An aspartate in a loop rich in serines and acidic residues is the landmark of this site, with a patch of proline and aromatic side chains alongside. The target is a transglycosylase SLT domain-containing protein from the Terrabacteria group, and the binder is a nanobody, numbered sequentially along its chain. All structures and effects here came from prediction rather than measurement, so real binding may differ.

Target: MQDLIRGAFQPLGDGAVNWAEKIAWCESRYDPNAVNSESDAAGLFQFLPSTWAGTPFASASPFDPSANAHAAAWLLQTYGPNQWECNGVVSG

Starting nanobody: EVQLVESGGGLVQPGGSLRLSCAASDYISSFAYMGWYRQAPGKGREFVAAIFRRGGILYADSVKGRFTISRDNSKNTVYLQMNSLRAEDTAVYYCAAKYASESSGFYWGQGTQVTVSS

The predicted pose of the binder on its target:
């Protein structure tokens, strides 16, 4: 999982790669099949279905780890890190 | 241990409609996720639509506006209403389900054939 995350975030620079590894661990423990049944958050970066539907990767399953990581990189670049609750934990 | 059985496939003309059903051997309210995938001959399995436990719904772009996923907890069944069918929708359609457990994988049905041909 970490190599896949690094590949998806590498265009955003090493700071984004390091951030993304921490976020993915905090959100899903690197489990591409993770689902939170209380919120419906899904996959490696724990996307809500409504957020996922708005990404360029919406035709893939959020459980596809490559699509999920690339969608997360897109979301970080587009809207910044405050889209993830775990950002408050890892940004210390 | 859980079994998923798809039904409702068949031969239909372009522009026609079919409704697929996926009956589960366990309460479907126990799943965090249920979804439909399809596989055309010689191609990989692709995502079609999904419904999450709290009601989140996703569609692949190629089916948005034509397909509707729904569920009926009293019948332990998830449905895929397919309207305005096209030749490119021809595939075997698979139902999938996942429990909320972090360690659980996906359960798959046997598939039902949908053929759209004039």
């Amino acid at each position: 999982m970490q190599d896949l995350i690094r590949g998806a975030f590498q265009p955003l620079g090493d700071g984004a790669v390091n951030w993304a590894e921490k976020i993915a661990w905090c959100e899903s423990r690197y489990d591409p099949n993770a689902v939170n049944s209380e919120s419906d958050a899904a996959g490696l970066f724990q996307f809500l279905p409504s957020t996922w539907a708005g990404t360029p990767f919406a035709s893939a399953s959020p459980f596809d780890p490559s699509a999920n990581a690339h969608a997360a990189a897109w979301l970080l670049q587009t809207y910044g890190p405050n889209q993830w609750e775990c950002n408050g934990v890892v940004s210390g | 241990e859980v079994q998923l059985v798809e039904s409702g496939g068949g031969l239909v003309q372009p522009g026609g409609s079919l409704r697929l059903s996926c009956a589960a051997s366990d309460y479907i309210s126990s799943f965090a996720y249920m979804g439909w995938y399809r596989q055309a001959p010689g191609k990989g399995r692709e995502f079609v639509a999904a419904i999450f436990r709290r009601g989140g719904i996703l569609y692949a772009d190629s089916v948005k506006g034509r397909f509707t996923i729904s569920r009926d907890n009293s019948k332990n069944t998830v449905y895929l209403q397919m309207n305005s069918l096209r030749a490119e929708d021809t595939a075997v359609y698979y139902c999938a389900a996942k429990y909320a457990s972090e360690s659980s994988g996906f359960y798959w049905g046997q598939g039902t054939q949908v053929t759209v041909s004039s």

In the starting model, the nanobody's CDR2 lay against that aspartate, Asp40, while CDR1 and CDR3 reached the target's Asn33, Val35 and Phe63. Each variant was built on the best design so far, called the template.

## Variant 1: R54G+L58M+F106T

The binder's Arg54 had touched target Glu38 and Asp40. Its Leu58 had rested on target Pro49, Trp52, Ala53 and Pro62, and its Phe106 on target Asn33 and Phe63. Together, these mutations were a large predicted setback for binding. No reliable pose emerged, and with three contacts altered, none could be blamed alone.

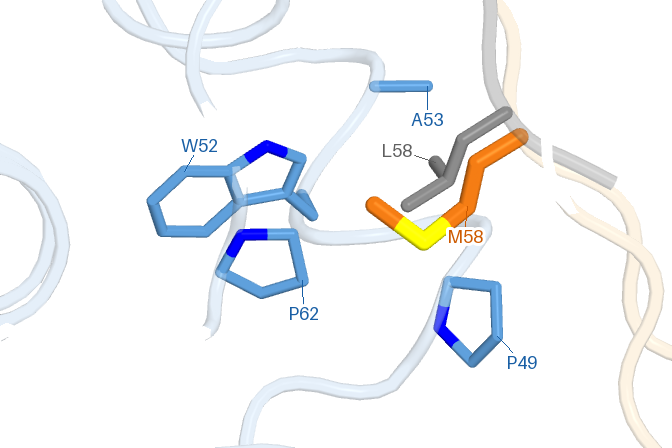
L58M beside target Pro49, Trp52, Ala53 and Pro62, with the old side chain gray, the new one orange and target residues blue. Throughout, dashed lines are the polar contacts of just the one model drawn; some don't hold up in repeat predictions, and the text doesn't count them.

## Variant 2: L58V

This shortened the CDR2 leucine on that four-residue target patch. L58V was expected to weaken the complex. Valine kept target Pro49 and Trp52 but lost Ala53 and Pro62, probably for lack of reach. A backbone hydrogen bond from binder Asp61 to target Ser59 also disappeared.

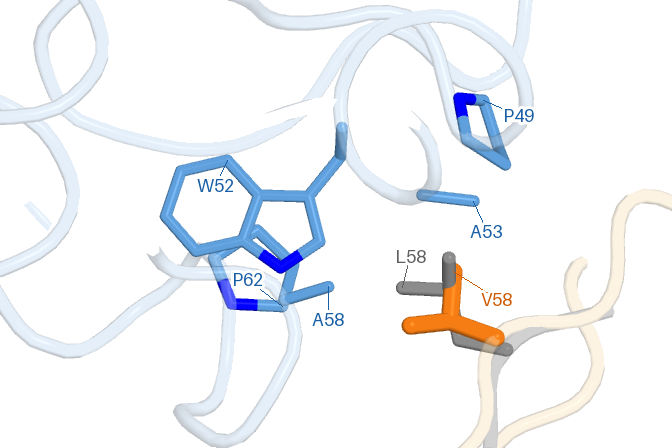
L58V with target Pro49, Trp52, Ala53, Ala58 and Pro62.

## Variant 3: F52M

Phe52 in CDR2 had packed against target Val35, Asp40, Ala42, Pro49 and Phe63. By the model's reckoning, F52M bound far more weakly than the template. It had no dependable pose, suggesting that a flexible hydrophobic chain could not replace the flat ring.

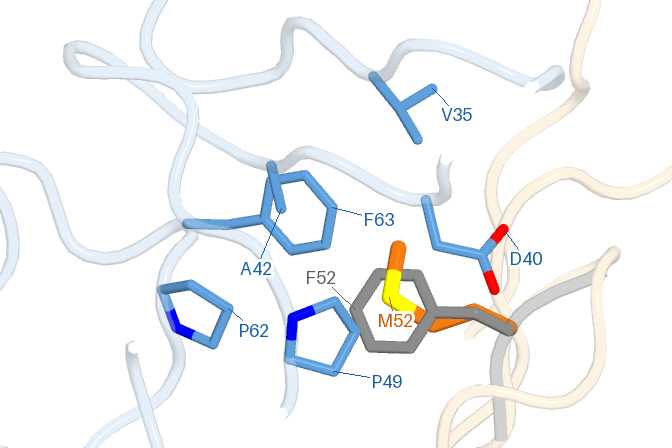
F52M among target Val35, Asp40, Ala42, Pro49, Pro62 and Phe63.

## Variant 4: F106V

Phe106 in CDR3 had covered target Asn33 and Phe63. Introducing valine was a predicted setback. It only grazed Asn33, and other contacts faded, including binder Phe52 against target Val35. The ring probably helped seat the wider interface.

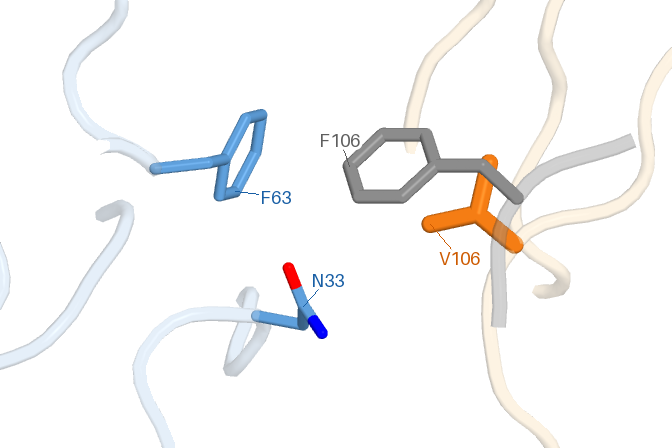
F106V beside target Asn33 and Phe63.

## Variant 5: A100R

Ala100 in CDR3 had only brushed target Ser37. A100R was expected to leave the complex about as strong, so it was not kept. Arginine packed on Ser37 and formed a salt bridge with target Glu38, while binder Arg53 gained a hydrogen bond to the Ser37 backbone. Exposed polar contacts may barely repay the cost of displacing water.

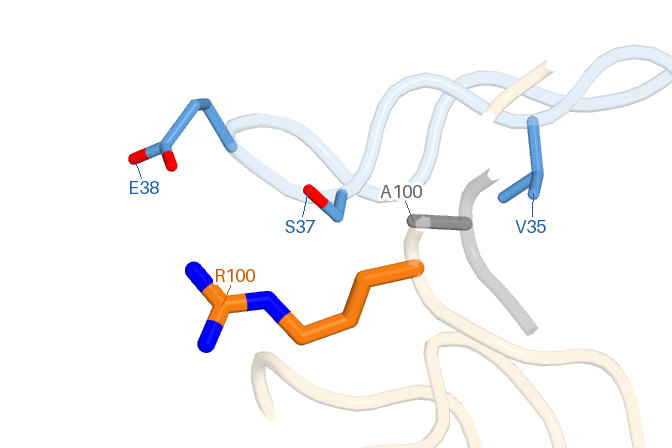
A100R near target Val35, Ser37 and Glu38.

## Variant 6: R53W

Arg53 in CDR2 had lightly touched target Ser37 and Asp40. The model rated R53W a weaker binder than the template and could not place it confidently. A bulky indole may have suited this polar edge poorly.

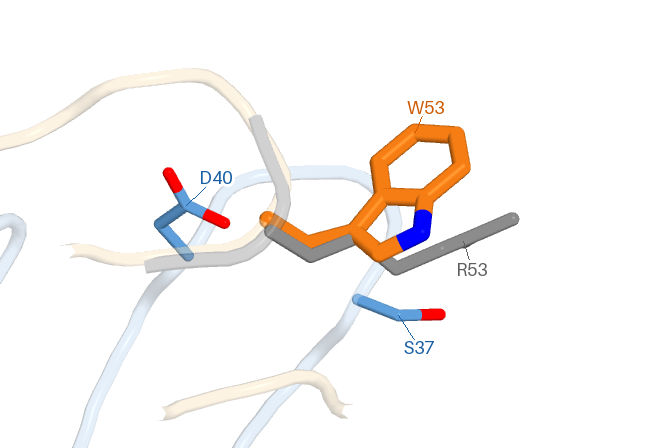
R53W near target Ser37 and Asp40.

## Variant 7: Y33R+R54L+G55E

Tyr33 in CDR1 had packed on target Phe63. In CDR2, Arg54 had hydrogen-bonded to the target's Glu38 backbone, and Gly55 had skimmed its Asp40. The combination was a major predicted setback, with no trustworthy pose. Losing a ring and bringing glutamate toward an acidic loop were both plausible causes.

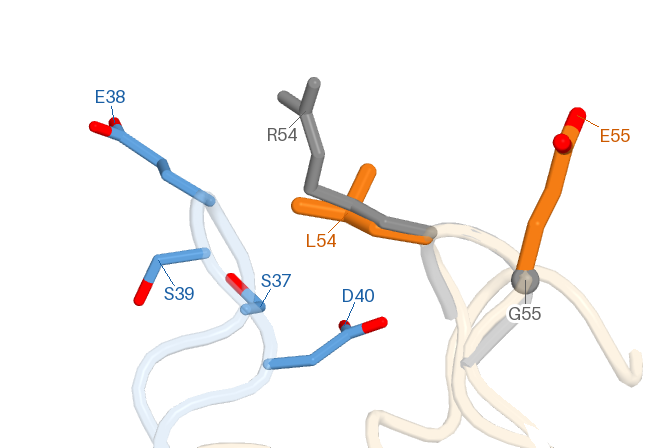
R54L and G55E laid onto the earlier design's pose, by target Ser37, Glu38, Ser39 and Asp40.

## Variant 8: R53H

This again replaced the binder arginine at the edge of target Ser37 and Asp40. R53H was expected to leave binding essentially unchanged, and the template stayed. Histidine packed on Ser37, suggesting room for a modest polar ring.

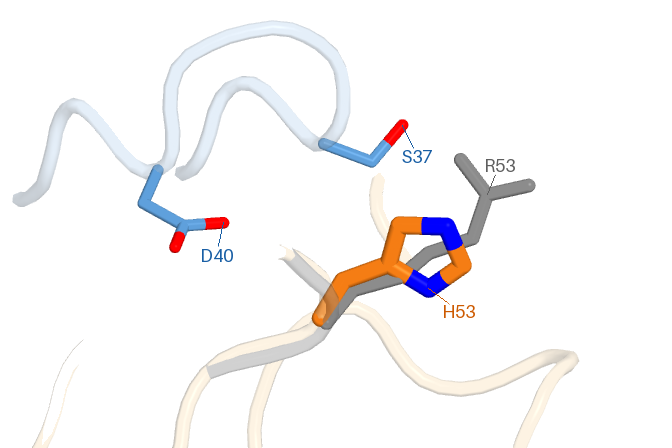
R53H near target Ser37 and Asp40.

## Variant 9: Y33F+L58F+Y99W

The binder's Tyr33 had met target Phe63, its Leu58 the patch around target Trp52, and its Tyr99, faintly, target Val35. By the model's reckoning, this variant bound much more weakly. No convincing pose remained. Two side chains had grown, so crowding was possible.

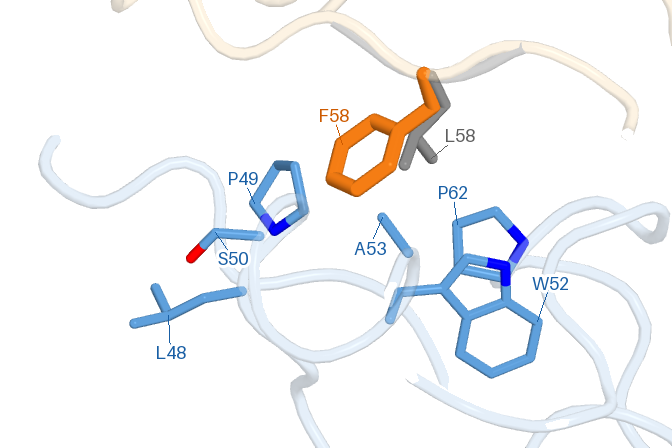
L58F laid onto the earlier design's pose, among target Leu48, Pro49, Ser50, Trp52, Ala53 and Pro62.

## Variant 10: G55R+L58I+E102R

The binder's Gly55 had grazed target Asp40, its Leu58 had occupied the hydrophobic patch, and its Glu102 had no stable contact. These mutations were a severe predicted setback, leaving the pose unresolved. Added positive charge evidently guaranteed nothing on this acidic site, though the individual effects were inseparable.

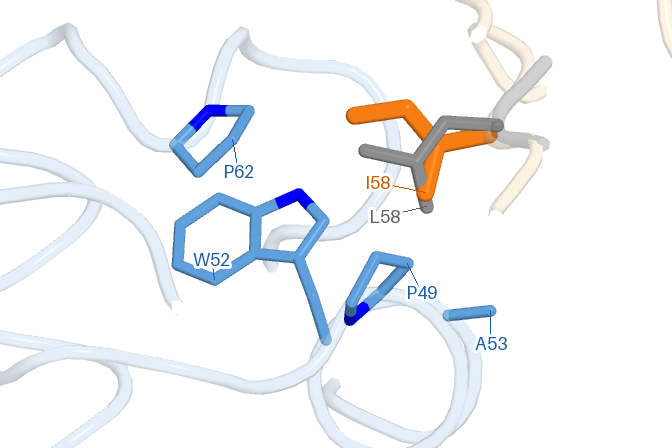
L58I beside target Pro49, Trp52, Ala53 and Pro62.

## Variant 11: E102P

Glu102 in CDR3 had no lasting partner on the target. E102P was expected to strengthen the complex, and it became the template. Proline just brushed target Asp31, and binder Ala32 gained packing on target Ser37. Such small changes hardly explained the gain, but proline may have stiffened the loop or relieved repulsion from Asp31.

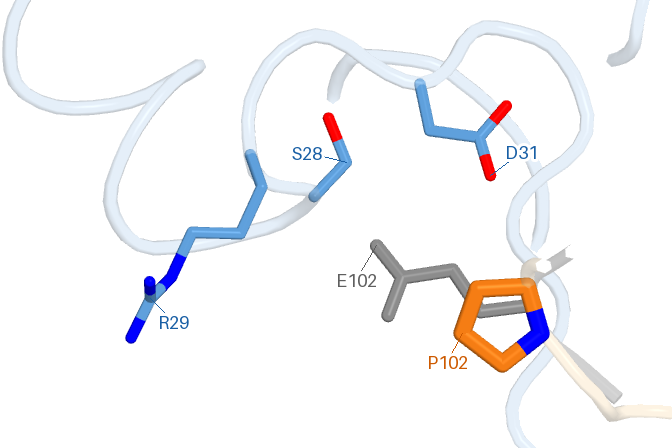
E102P near target Ser28, Arg29 and Asp31.

## Variant 12: L58F

The binder's Leu58 still sat on target Pro49, Trp52, Ala53 and Pro62. The model judged L58F a far weaker binder than the new template and found no secure pose. Taken with valine, this suggested a patch fitted to leucine, where a ring was too bulky.

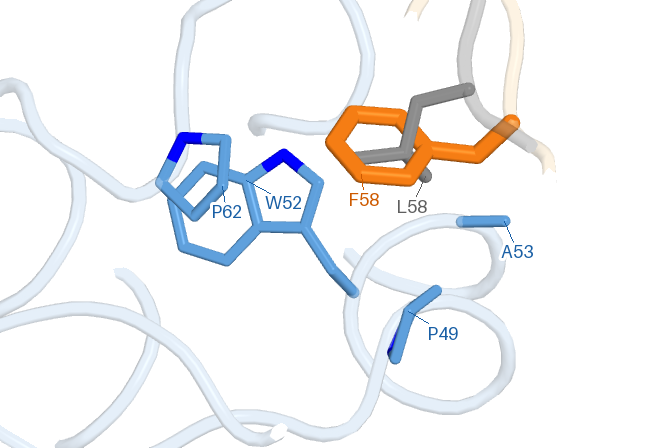
L58F against target Pro49, Trp52, Ala53 and Pro62.

## Variant 13: G55A+L58M+K98N

In this template, binder Gly55 made a backbone hydrogen bond to target Asp40. The binder's Leu58 held its usual patch, and its Lys98 packed on target Asn33 and Val35. Changing all three was a large predicted setback, with no reliable pose. Any of them could have disrupted a close fit.

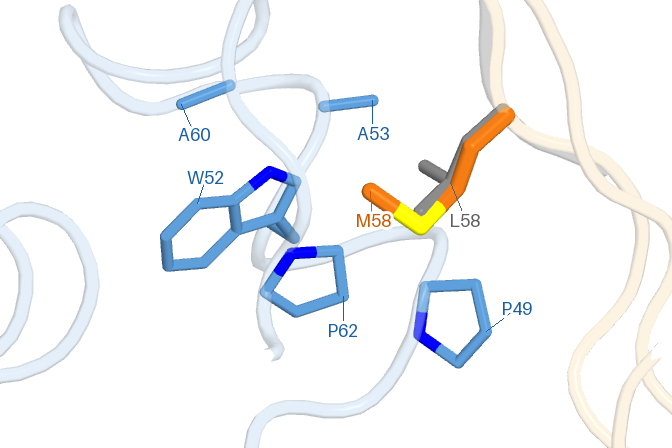
L58M laid onto the earlier design's pose, by target Pro49, Trp52, Ala53, Ala60 and Pro62.

## Variant 14: F52Y

This added a hydroxyl to the binder ring nestled among target Val35, Asp40, Ala42, Pro49 and Phe63. F52Y was expected to weaken the complex greatly. The pose became uncertain, perhaps because the pocket offered neither space nor a partner for the hydroxyl.

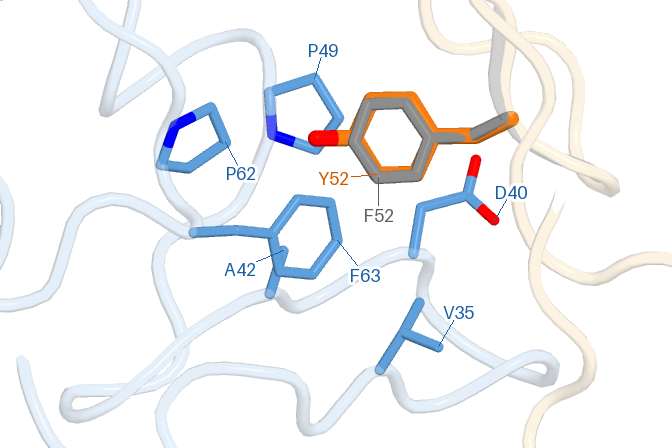
F52Y among target Val35, Asp40, Ala42, Pro49, Pro62 and Phe63.

## Variant 15: A32S+F52W+A100S

The binder's Ala32 had packed on target Val35 and Ser37, its Ala100 had skimmed both, and its Phe52 had filled the pocket. By the model's reckoning, this variant was much weaker than the template, and it lacked a credible pose. Given the other results at position 52, tryptophan was the likeliest cause, though it was not tested alone.

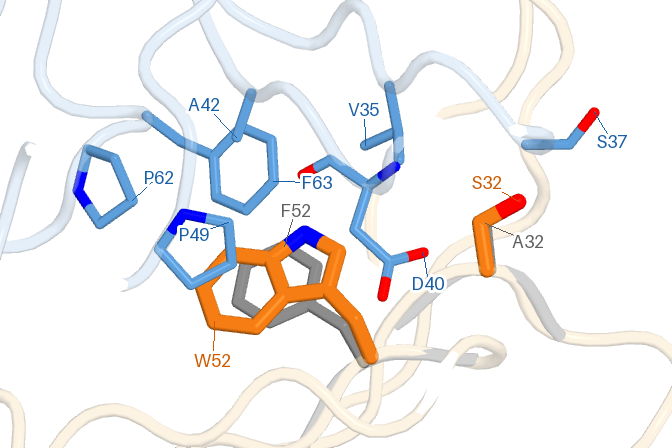
F52W and A32S with target Val35, Ser37, Asp40, Ala42, Pro49, Pro62 and Phe63.

## Variant 16: R53K+S101E+S103G

In this template, binder Arg53 hydrogen-bonded to the target's Ser37 backbone and formed a salt bridge with its Glu38. Neither CDR3 serine had a steady contact. The trio was a predicted improvement and was carried forward. Yet Lys53 only grazed target Ser37 and Asp40, Glu101 found no steady partner, and Gly103 barely reached target Asp31. Binder Ala32 also lost its packing on Ser37. The contacts did not explain the gain, and no single mutation could be credited.

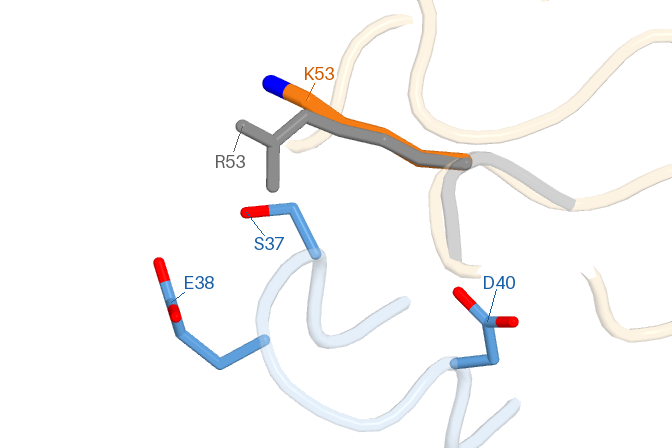
R53K near target Ser37, Glu38 and Asp40.

## Variant 17: G56R

Gly56 in CDR2 had made a backbone hydrogen bond to target Asp40. G56R was expected to weaken the complex and was dropped. Arginine formed a salt bridge with Asp40, hydrogen-bonded to the target's Ser39 backbone and packed on its Pro49. However, binder Gly55 lost its bond to Asp40, and binder Phe52 lost target Phe63. The new side chain apparently disturbed more valuable contacts.

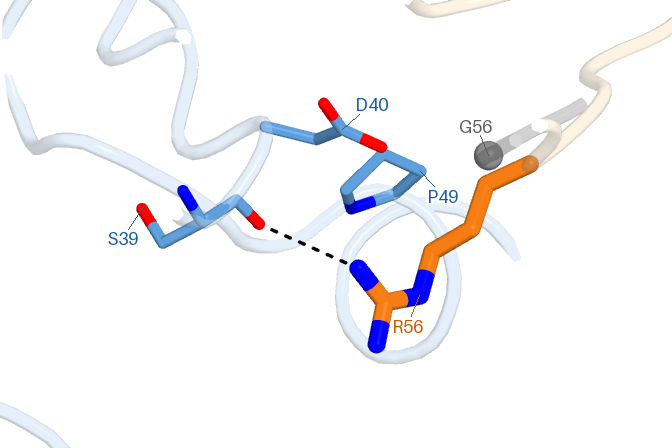
G56R with target Ser39, Asp40 and Pro49.

## The final design and what the target wants

The best design was variant 16, carrying R53K+S101E+E102P+S103G. It was predicted to bind far better than the starting nanobody, with moderate confidence in the interface.

Final nanobody: EVQLVESGGGLVQPGGSLRLSCAASDYISSFAYMGWYRQAPGKGREFVAAIFKRGGILYADSVKGRFTISRDNSKNTVYLQMNSLRAEDTAVYYCAAKYAEPGSGFYWGQGTQVTVSS

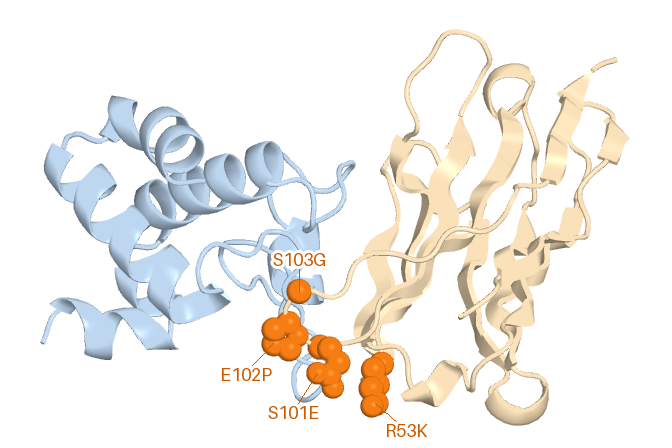
The final complex, with the target pale blue, the binder pale orange and side chains that differ from the start as orange spheres.

The predictions favored keeping the binder's hydrophobic anchors: Phe52 in the pocket between target Val35, Pro49 and Phe63, Leu58 on the patch around target Trp52, and a large ring at 106 over target Asn33 and Phe63. They also favored an undisturbed CDR2 turn, where the backbones of Arg54, Gly55 and Gly56 hydrogen-bonded to target Asp40, although only position 56 was changed alone.

Supporting contacts, none tested singly, came from binder Tyr33 on target Phe63, binder Lys98 on target Asn33 and Val35, and the framework's Phe47 and Asp61 along target Ser59 to Ser61.

The predicted gains came at the periphery, with proline at binder position 102 and the combined changes at 53, 101 and 103. Position 53 accepted polar side chains better than tryptophan. On this evidence, avoid resizing the anchors, adding a hydroxyl at 52, or trading the backbone grip on target Asp40 for a salt bridge.